Client: My target is an acyl carrier protein from Myxococcia, and the site mixes acidic side chains with greasy helical patches. How does an antibody Fv cover the grease without stranding those charges?

Target: MSRAEILGRIQLMMKELFELDSVRVQPDARLVEDLELDSLDAIDLAVKVEETTGLAFDEARIRELRTVDDVIVAIEGIVSAQGLPALRSLAPAQTDR

Starting Fv: VH: QVQLLESGGGLVQPGGSLRLSCAASGFTSSFRYESWVRQAPGKGLEWVSGIFVGLGLTYYADSVKGRFTISRDNSKNTLYLQMNSLRAEDTAVYYCARYVRDTEENKRGEYWGQGTLVTVSS VL: QSVLTQPPSASGTPGQRVTISCSGSSSLSPFDSVSWYQQLPGTAPKLLIYKNGKRASGVPDRFSGSKSGTSASLAISGLQSEDEADYYCSAFLLRDFSWVFGGGTKLTVL

Computed backbone of the complex, before any changes:
Amino acid sequence: MSRAEILGRIQLMMKELFELDSVRVQPDARLVEDLELDSLDAIDLAVKVEETTGLAFDEARIRELRTVDDVIVAIEGIVSAQGLPALRSLAPAQTDR
Amino acid sequence: QVQLLESGGGLVQPGGSLRLSCAASGFTSSFRYESWVRQAPGKGLEWVSGIFVGLGLTYYADSVKGRFTISRDNSKNTLYLQMNSLRAEDTAVYYCARYVRDTEENKRGEYWGQGTLVTVSS
Amino acid sequence: QSVLTQPPSASGTPGQRVTISCSGSSSLSPFDSVSWYQQLPGTAPKLLIYKNGKRASGVPDRFSGSKSGTSASLAISGLQSEDEADYYCSAFLLRDFSWVFGGGTKLTVL
């Protein structure tokens, strides 16, 4: 999967979880300072990523999340370990809903 | 409407065990974070233990580590607290507090039961 | 020791504004938001404020919250006799994956 596809899925997650417009959800956006999310929201996001990808974020990875790019990088790591077809089979339809 | 009900409290001698339950009804979505919070008579609130349902990660206050175990039964949507090696200082009302995401309003939905009394006395 | 510190008591008269402080130690990060709970005598705690300043469903506008740095405040305007209760600040500490509560403030309405 490309970074653009991963970003698009993150934007759908953020819209669903936090009602954030996709224009605000860009790689350089800071989860707390720019998107007004708090430490519990970071955990909600990690849970949603796990549901979509099938792989758990551990405690250390959750603590390290600061930007949308950090979430992209974490998903890229999962895709590398499992391959692109595995991510497609784990995720709902790309447009979802 | 959403409701939480704790049960399993009672009188027990030091060194004894109890298992608390927190049943949930009326929920349309899964809990994300669930916890037990206690309040000793005339005292403030103290967080005891928590579980992140999707992550399967459990956490405990230092005062209860090694003695208490939080768990859940997904099929019954019920949260548990197994309390072993009870001490007098564990005497408290125990509340369950359970967190859901409100998808309509992007609000942190948080629900508390009415509590169950645990008395540890010789 | 205490991550969140509250005064043990506060008081006001009906119609006035009262504030309750919650001072965070260095363990409270800028990203750990503060919640506020009301506990009426003999009842379970009820969430008033989350994310520093957002009101929970059904909470009147006269309750407001704020946070600056590690210091948080709950304000109650138009004080009413039914506001007499214990008030707790709370935070989820991402570092520890745990909740902490302040010691509580008993609000008396004179």
């Amino acid at each position: 999967m490309s970074r653009a596809e991963i970003l698009g899925r993150i934007q759908l997650m953020m819209k669903e979880l936090f009602e954030l417009d996709s224009v605000r959800v860009q790689p350089d956006a800071r989860l707390v300072e720019d998107l007004e999310l708090d430490s519990l929201d970071a955990i909600d996001l990690a849970v949603k990523v796990e549901e979509t990808t099938g792989l758990a974020f551990d405690e250390a990875r959750i603590r390290e999340l600061r930007t949308v790019d950090d979430v992209i990088v974490a998903i890229e790591g999962i895709v590398s370990a499992q391959g692109l077809p595995a991510l497609r089979s784990l995720a709902p339809a790309q447009t979802d809903r | 409407q959403v409701q939480l009900l704790e049960s399993g409290g009672g009188l027990v001698q030091p060194g004894g065990s109890l298992r608390l339950s927190c049943a949930a009804s009326g929920f349309t979505s899964s809990f994300r974070y669930e916890s037990w919070v206690r309040q000793a008579p005339g005292k403030g609130l103290e967080w005891v233990s928590g579980i992140f349902v999707g992550l399967g990660l459990t956490y405990y206050a230092d005062s209860v580590k090694g003695r208490f175990t939080i768990s859940r039964d997904n099929s019954k949507n019920t949260l548990y607290l197994q309390m072993n090696s009870l001490r007098a200082e564990d005497t408290a009302v125990y509340y369950c507090a359970r967190y859901v995401r409100d998808t309509e309003e992007n609000k942190r939905g948080e629900y508390w039961g009415q509590g169950t009394l645990v008395t540890v006395s010789s | 020791q205490s991550v969140l510190t509250q005064p043990p008591s506060a008081s006001g008269t009906p119609g006035q504004r009262v504030t309750i402080s919650c001072s965070g130690s260095s363990s409270l990060s800028p990203f750990d938001s503060v919640s506020w709970y009301q506990q009426l005598p003999g009842t379970a705690p009820k969430l008033l404020i989350y994310k520093n300043g957002k009101r929970a469903s059904g909470v009147p506008d006269r309750f407001s919250g704020s946070k600056s740095g590690t210091s948080a405040s709950l304000a109650i305007s138009g004080l009413q006799s039914e506001d007499e209760a214990d008030y707790y600040c709370s935070a989820f500490l991402l570092r520890d994956f745990s909740w902490v509560f302040g010691g509580g403030t008993k609000l008396t309405v004179l």

Consultant: Burying a carboxylate costs it its water, so it generally needs a polar partner. Every structure here is a model, and every binding verdict is a prediction drawn from one. HC and LC mark the antibody's heavy and light chains, each numbered sequentially; unmarked residues are the target's.

Client: Is LC S33R+L94F an improvement on the starting design?

Consultant: No, a predicted step backward. LC Arg33 trades serine's hydrogen bond with Asp38 for one to the Val32 backbone. LC Phe94 reaches Arg66 but loses leucine's contacts with Ile43 and Arg63. The larger side chains may fit poorly here.

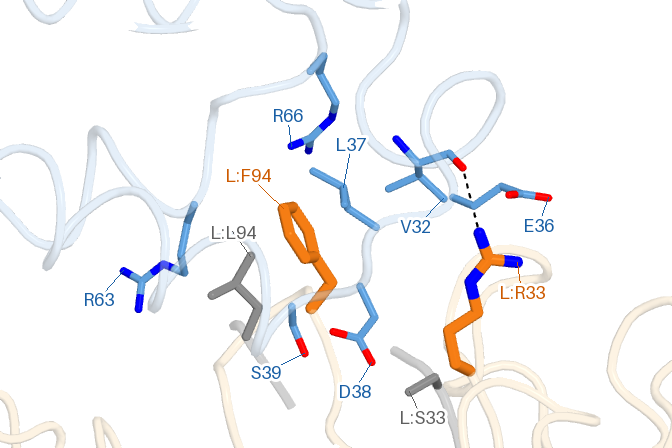
LC S33R+L94F near Val32, Asp38, Ser39 and Arg63, with old side chains gray, new ones orange and target residues blue. Dashes in these pictures mark polar contacts in a single prediction; only those that persist from model to model count as bonds in the text.

Client: Does HC S30R+L57F make a stronger or weaker binder?

Consultant: Stronger, as modelled, and both substitutions carry forward. HC Arg30 replaces an idle serine and pairs with Glu51, despite nearby Lys48. HC Phe57 lies against Asp58 and Glu59, where leucine only grazed Glu59. Either could supply the gain.

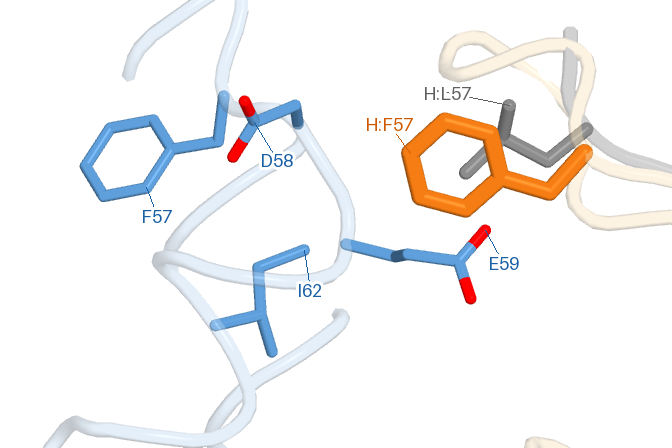
HC L57F beside the target's Asp58, Glu59 and Ile62.

Client: Is the binder worse after HC E105K + LC F31L?

Consultant: Yes, it is predicted to bind worse than the best design so far. HC Lys105, like the glutamate, merely brushes Glu19. LC Leu31 keeps Val32 and Ser39 but loses the ring's contacts with the target's Leu31, Asp38 and Ala42. The cause remains unclear.

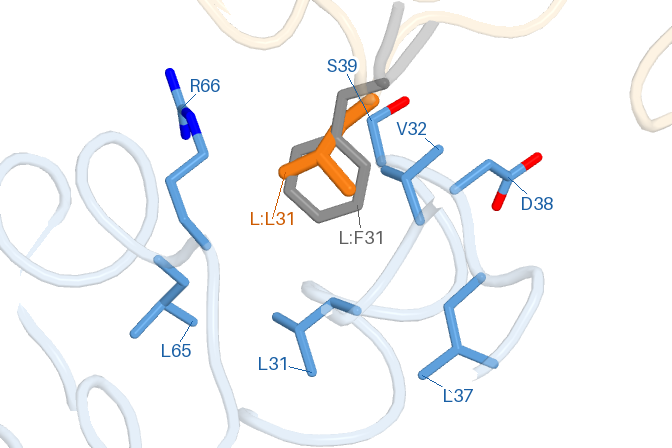
LC F31L near the target's Leu31, Val32 and Ser39.

Client: My colleague thinks LC K51N+D96Q binds more poorly. Is that true?

Consultant: The prediction agrees. Neutral LC Asn51 still bonds to the Glu36 backbone but loses lysine's salt bridge to Asp41, and HC Arg108 loses its own. LC position 96 makes no steady contact either way, so leaving Asp41 less compensated is the likely cost.

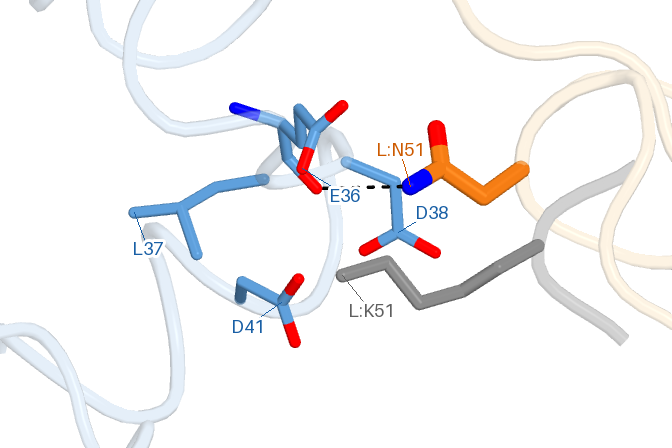
LC K51N beside Glu36, Asp38 and Asp41.

Client: Would HC L55F + LC F97Y bind less well?

Consultant: Yes, less well in the model, and the pose shifts. HC Phe55 keeps Val47 but loses Ala46. LC Tyr97 keeps only Ile43, whereas phenylalanine also covered Glu59, Ile62 and Arg63. These patches may have little room for extra bulk.

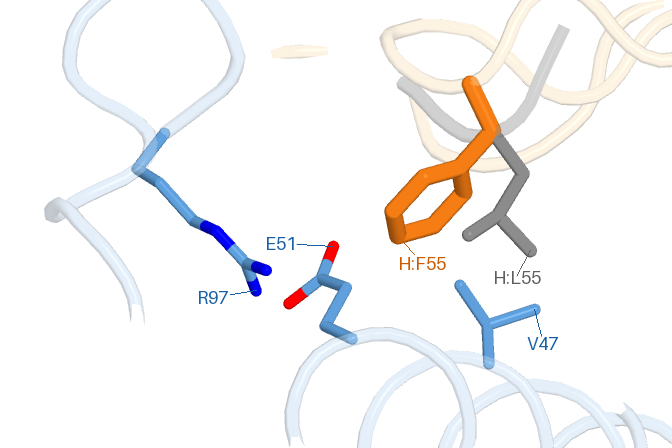
HC L55F near Val47 and Glu51, with the old binder laid onto the new pose.

Client: Would HC R30K + LC F97D be a step backward?

Consultant: Yes, predicted binding worsens sharply. HC Lys30 loses the Glu51 salt bridge. LC Asp97 pairs with Arg63, but gives up the ring's packing and brings negative charge near Glu59, probably a poor exchange.

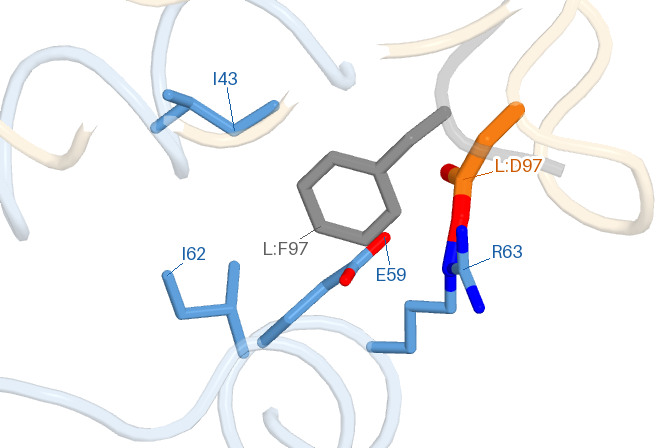
LC F97D among Ile43, Glu59, Ile62 and Arg63.

Client: Does HC R32L+F57L + LC R95S improve on the best design so far?

Consultant: No, computed binding weakens. HC Leu32 touches Asp44 and Val47 but lacks arginine's salt bridges to Asp44 and Glu51. HC Leu57 lets go of Asp58 and Glu59. LC Ser95 preserves the backbone bond to Arg63, which points suspicion toward the HC substitutions.

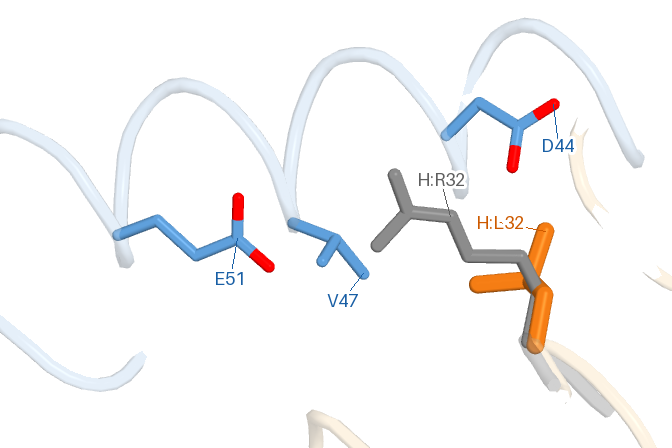
HC R32L beside Asp44, Val47 and Glu51.

Client: With LC F31G, is binding stronger or weaker?

Consultant: Stronger, by prediction, so it carries forward. The ring's packing disappears, but LC Gly31 keeps the backbone bond to Ser39 and adds another. LC Asp32 also bonds to Ser39, while LC Phe92 stops doing so. Close backbone approach seems to matter more here than side-chain coverage.

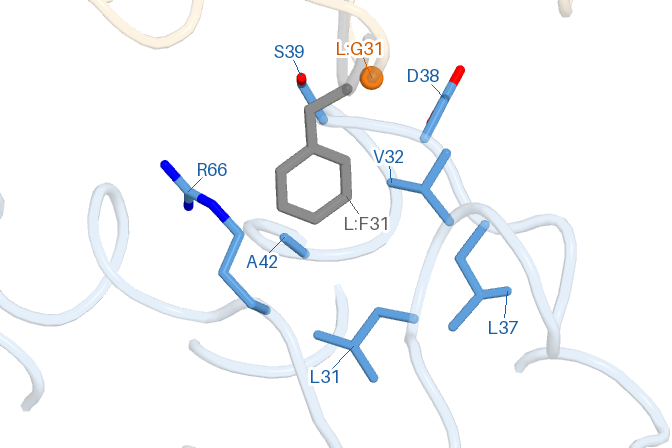
LC F31G near Val32, Asp38, Ser39 and Ala42.

Client: Does HC F31Y + LC V34I leave a worse binder?

Consultant: No, expected binding is about the same, and neither is kept. HC Tyr31 just skims Asp96 in the target's tail, where phenylalanine had no steady contact. LC position 34 stays off the target.

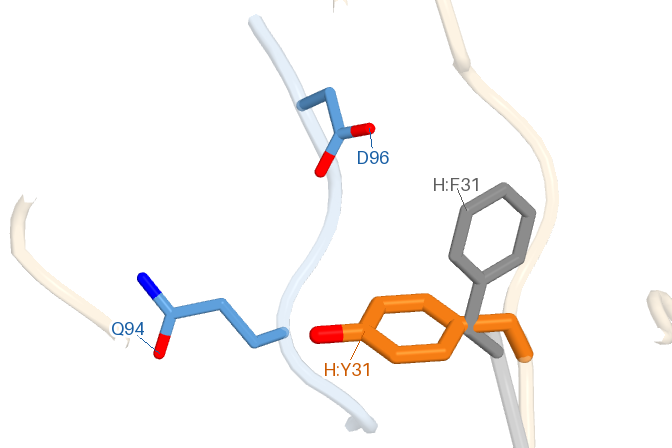
HC F31Y near Gln94 and Asp96.

Client: My colleague expects poorer binding from HC F31Y+R32E+Y99M. Do you?

Consultant: No, it is predicted to bind more strongly, and all are kept. HC Tyr31 rests on Gln94 and Thr95. HC Met99 exchanges tyrosine's hydrogen bond to Asp44 for packing on Leu40. HC Glu32 loses the Glu51 salt bridge and sits near like-charged Asp44. Better hydrophobic coverage may outweigh that, but no substitution is isolated.

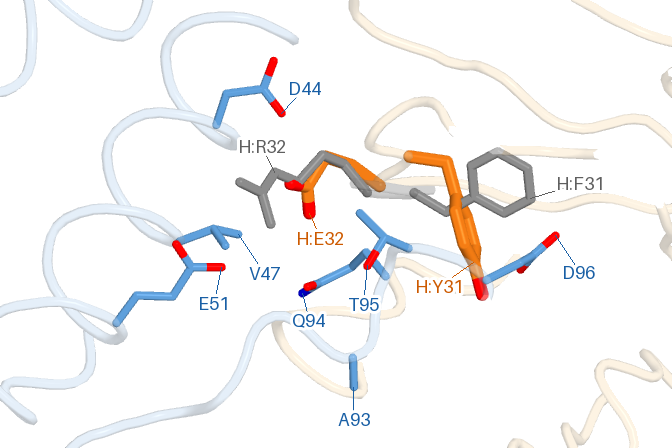
HC F31Y+R32E near Asp44, Glu51, Gln94 and Thr95.

Client: Would HC Y31Q+R101N + LC L94H bind less well?

Consultant: Yes, far less well, with a shifted pose in the model. HC Gln31 leaves the tail for Asp44. LC His94 hydrogen-bonds to Ser39 and the Arg63 backbone but loses Ile43. HC Asn101 reduces arginine's salt bridges with Asp41 and Asp44 to hydrogen bonds and loses Phe18, plausibly a heavy cost.

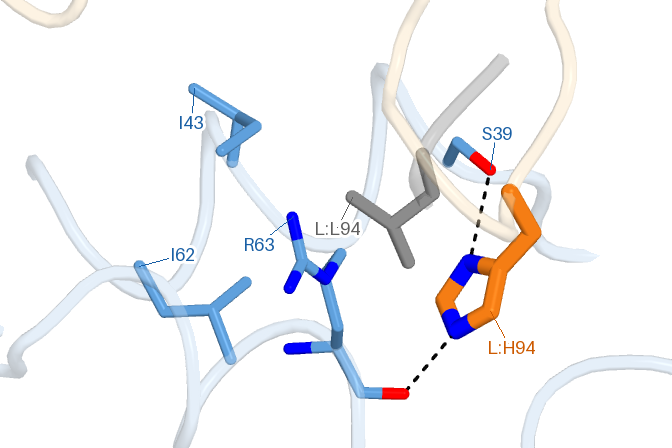
LC L94H among Ser39, Ile43 and Arg63.

Client: Is HC T103I + LC R95S a step backward?

Consultant: No, a predicted step forward, and both stay. HC Ile103 settles against Leu17, a hydrophobic match, where threonine only skirted Glu16 and Glu19. LC Ser95 loses the backbone bond to Arg63. Meanwhile HC Tyr31 moves from the tail onto Leu17 and Asp44, and HC Arg30 pairs with Glu50, so the gain may be shared.

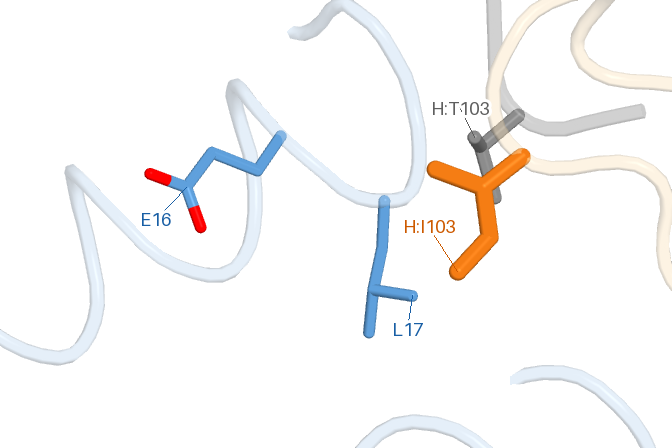
HC T103I beside Glu16 and Leu17.

Client: Is HC R108Q + LC G31S an improvement?

Consultant: No, modelled binding declines. HC Gln108 loses arginine's salt bridges to Asp38 and Asp41 and its contact with Leu40. LC Ser31 touches Val32 but forfeits glycine's backbone bonds to Ser39. Either loss could explain it.

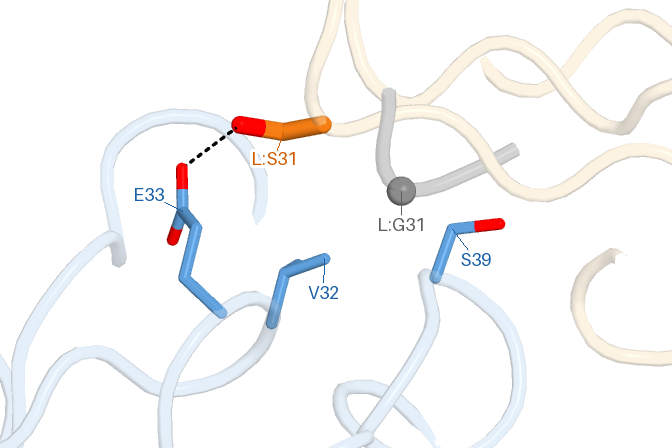
LC G31S near Val32 and Ser39.

Client: Is HC G54F+R101N + LC P30S stronger or weaker?

Consultant: Much weaker, by prediction. HC Phe54 gains packing on Val47 and Glu50, while LC Ser30 loses proline's faint touch on Val32. HC Asn101 offers just a hydrogen bond to Asp44, again suggesting that this acidic patch favors arginine.

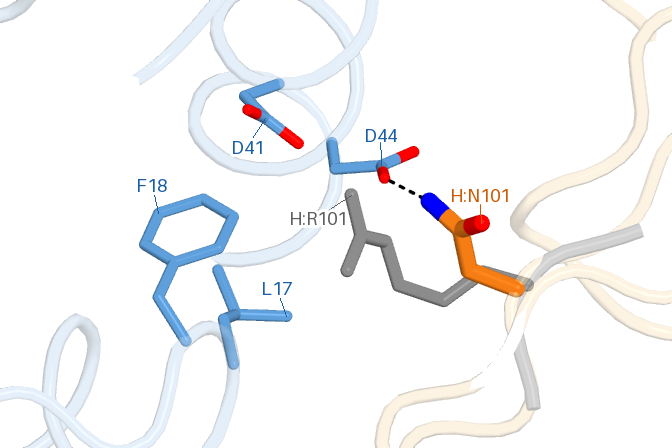
HC R101N near Phe18, Asp41 and Asp44.

Client: Is the binder worse after HC R101K + LC G31A+F97L?

Consultant: Yes, far worse as computed, and the pose moves. HC Lys101 bonds to the Leu17 backbone instead of Asp41 and Asp44, so charge alone may not suffice. LC Ala31 preserves the Ser39 bonds, but LC Leu97 loses Ile62 and Arg63.

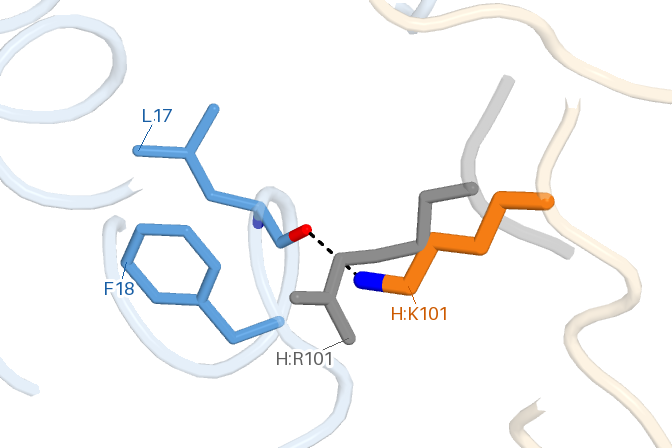
HC R101K near Leu17 and Phe18, with the old binder laid onto the new pose.

Client: My colleague suspects HC Y59I + LC G31N+F97L binds more poorly. Does it?

Consultant: Yes, the prediction is far poorer, with a displaced pose. HC Ile59 loses tyrosine's hydrogen bond and packing with Glu59. LC Asn31 exchanges the Ser39 bonds for contact with Val32, and LC Leu97 holds only Ile43. The losses probably compound.

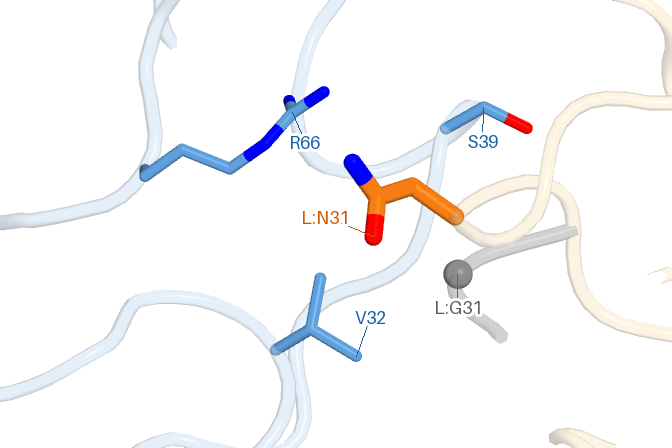
LC G31N near Val32, Ser39 and Arg66.

Client: Would HC G54P+Y59K + LC L94M bind less well?

Consultant: Yes, expected binding drops steeply and the pose shifts. HC Pro54 meets Val47, HC Lys59 replaces tyrosine's hydrogen bond to Glu59 with a salt bridge, and LC Met94 trades Arg63 for Asp38. Those contacts hardly explain the drop, though the shift also takes HC Tyr31 off Leu17 and Asp44.

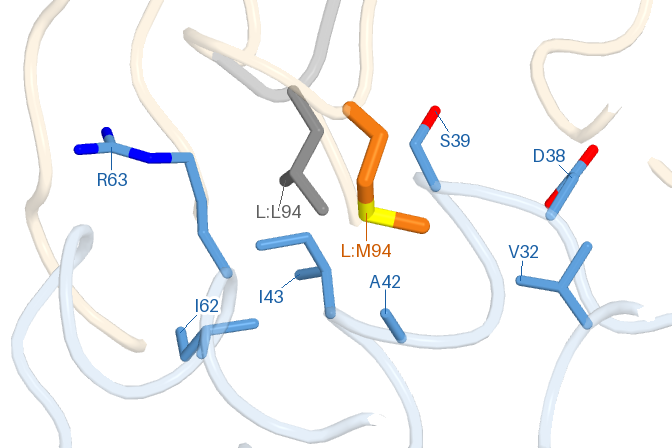
LC L94M near Asp38, Ser39 and Arg63.

Client: Which design is best overall?

Consultant: The mutant carrying HC S30R+F31Y+R32E+L57F+Y99M+T103I + LC F31G+R95S. It is predicted to bind far better than the start, with a confidently modelled interface.

Final Fv: VH: QVQLLESGGGLVQPGGSLRLSCAASGFTSRYEYESWVRQAPGKGLEWVSGIFVGLGFTYYADSVKGRFTISRDNSKNTLYLQMNSLRAEDTAVYYCARMVRDIEENKRGEYWGQGTLVTVSS VL: QSVLTQPPSASGTPGQRVTISCSGSSSLSPGDSVSWYQQLPGTAPKLLIYKNGKRASGVPDRFSGSKSGTSASLAISGLQSEDEADYYCSAFLLSDFSWVFGGGTKLTVL

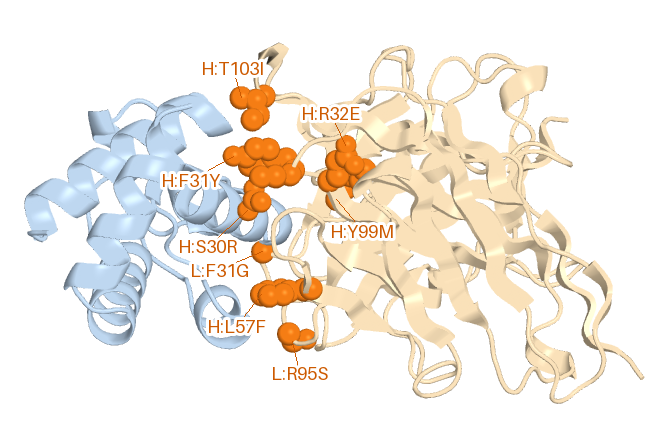
The final complex, target pale blue and binder pale orange, with side chains that differ from the start as orange spheres.

Client: What does this target want from a binder?

Consultant: The predictions favor positive partners for Asp38, Asp41 and Asp44, supplied by HC Arg101, HC Arg108 and LC Lys51, with HC Arg30 reaching Glu50. They favor hydrophobic cover on Leu40 and Ile43 from HC Phe52, HC Met99, LC Phe92 and LC Trp99, on Val47 from HC Leu55, and on Leu17 from HC Tyr31 and HC Ile103. Around Glu59 they favor aromatics: HC Phe57, HC Tyr59 and LC Phe97. Beside Ser39, LC Gly31 lets the backbone bond, while LC Leu94 spans to Arg63.

They discourage neutralizing the positive partners, substituting lysine for HC Arg101, or replacing LC Phe97 or LC Leu94. Most substitutions come in combinations, so these preferences are inferences; only LC F31G shows its predicted benefit alone.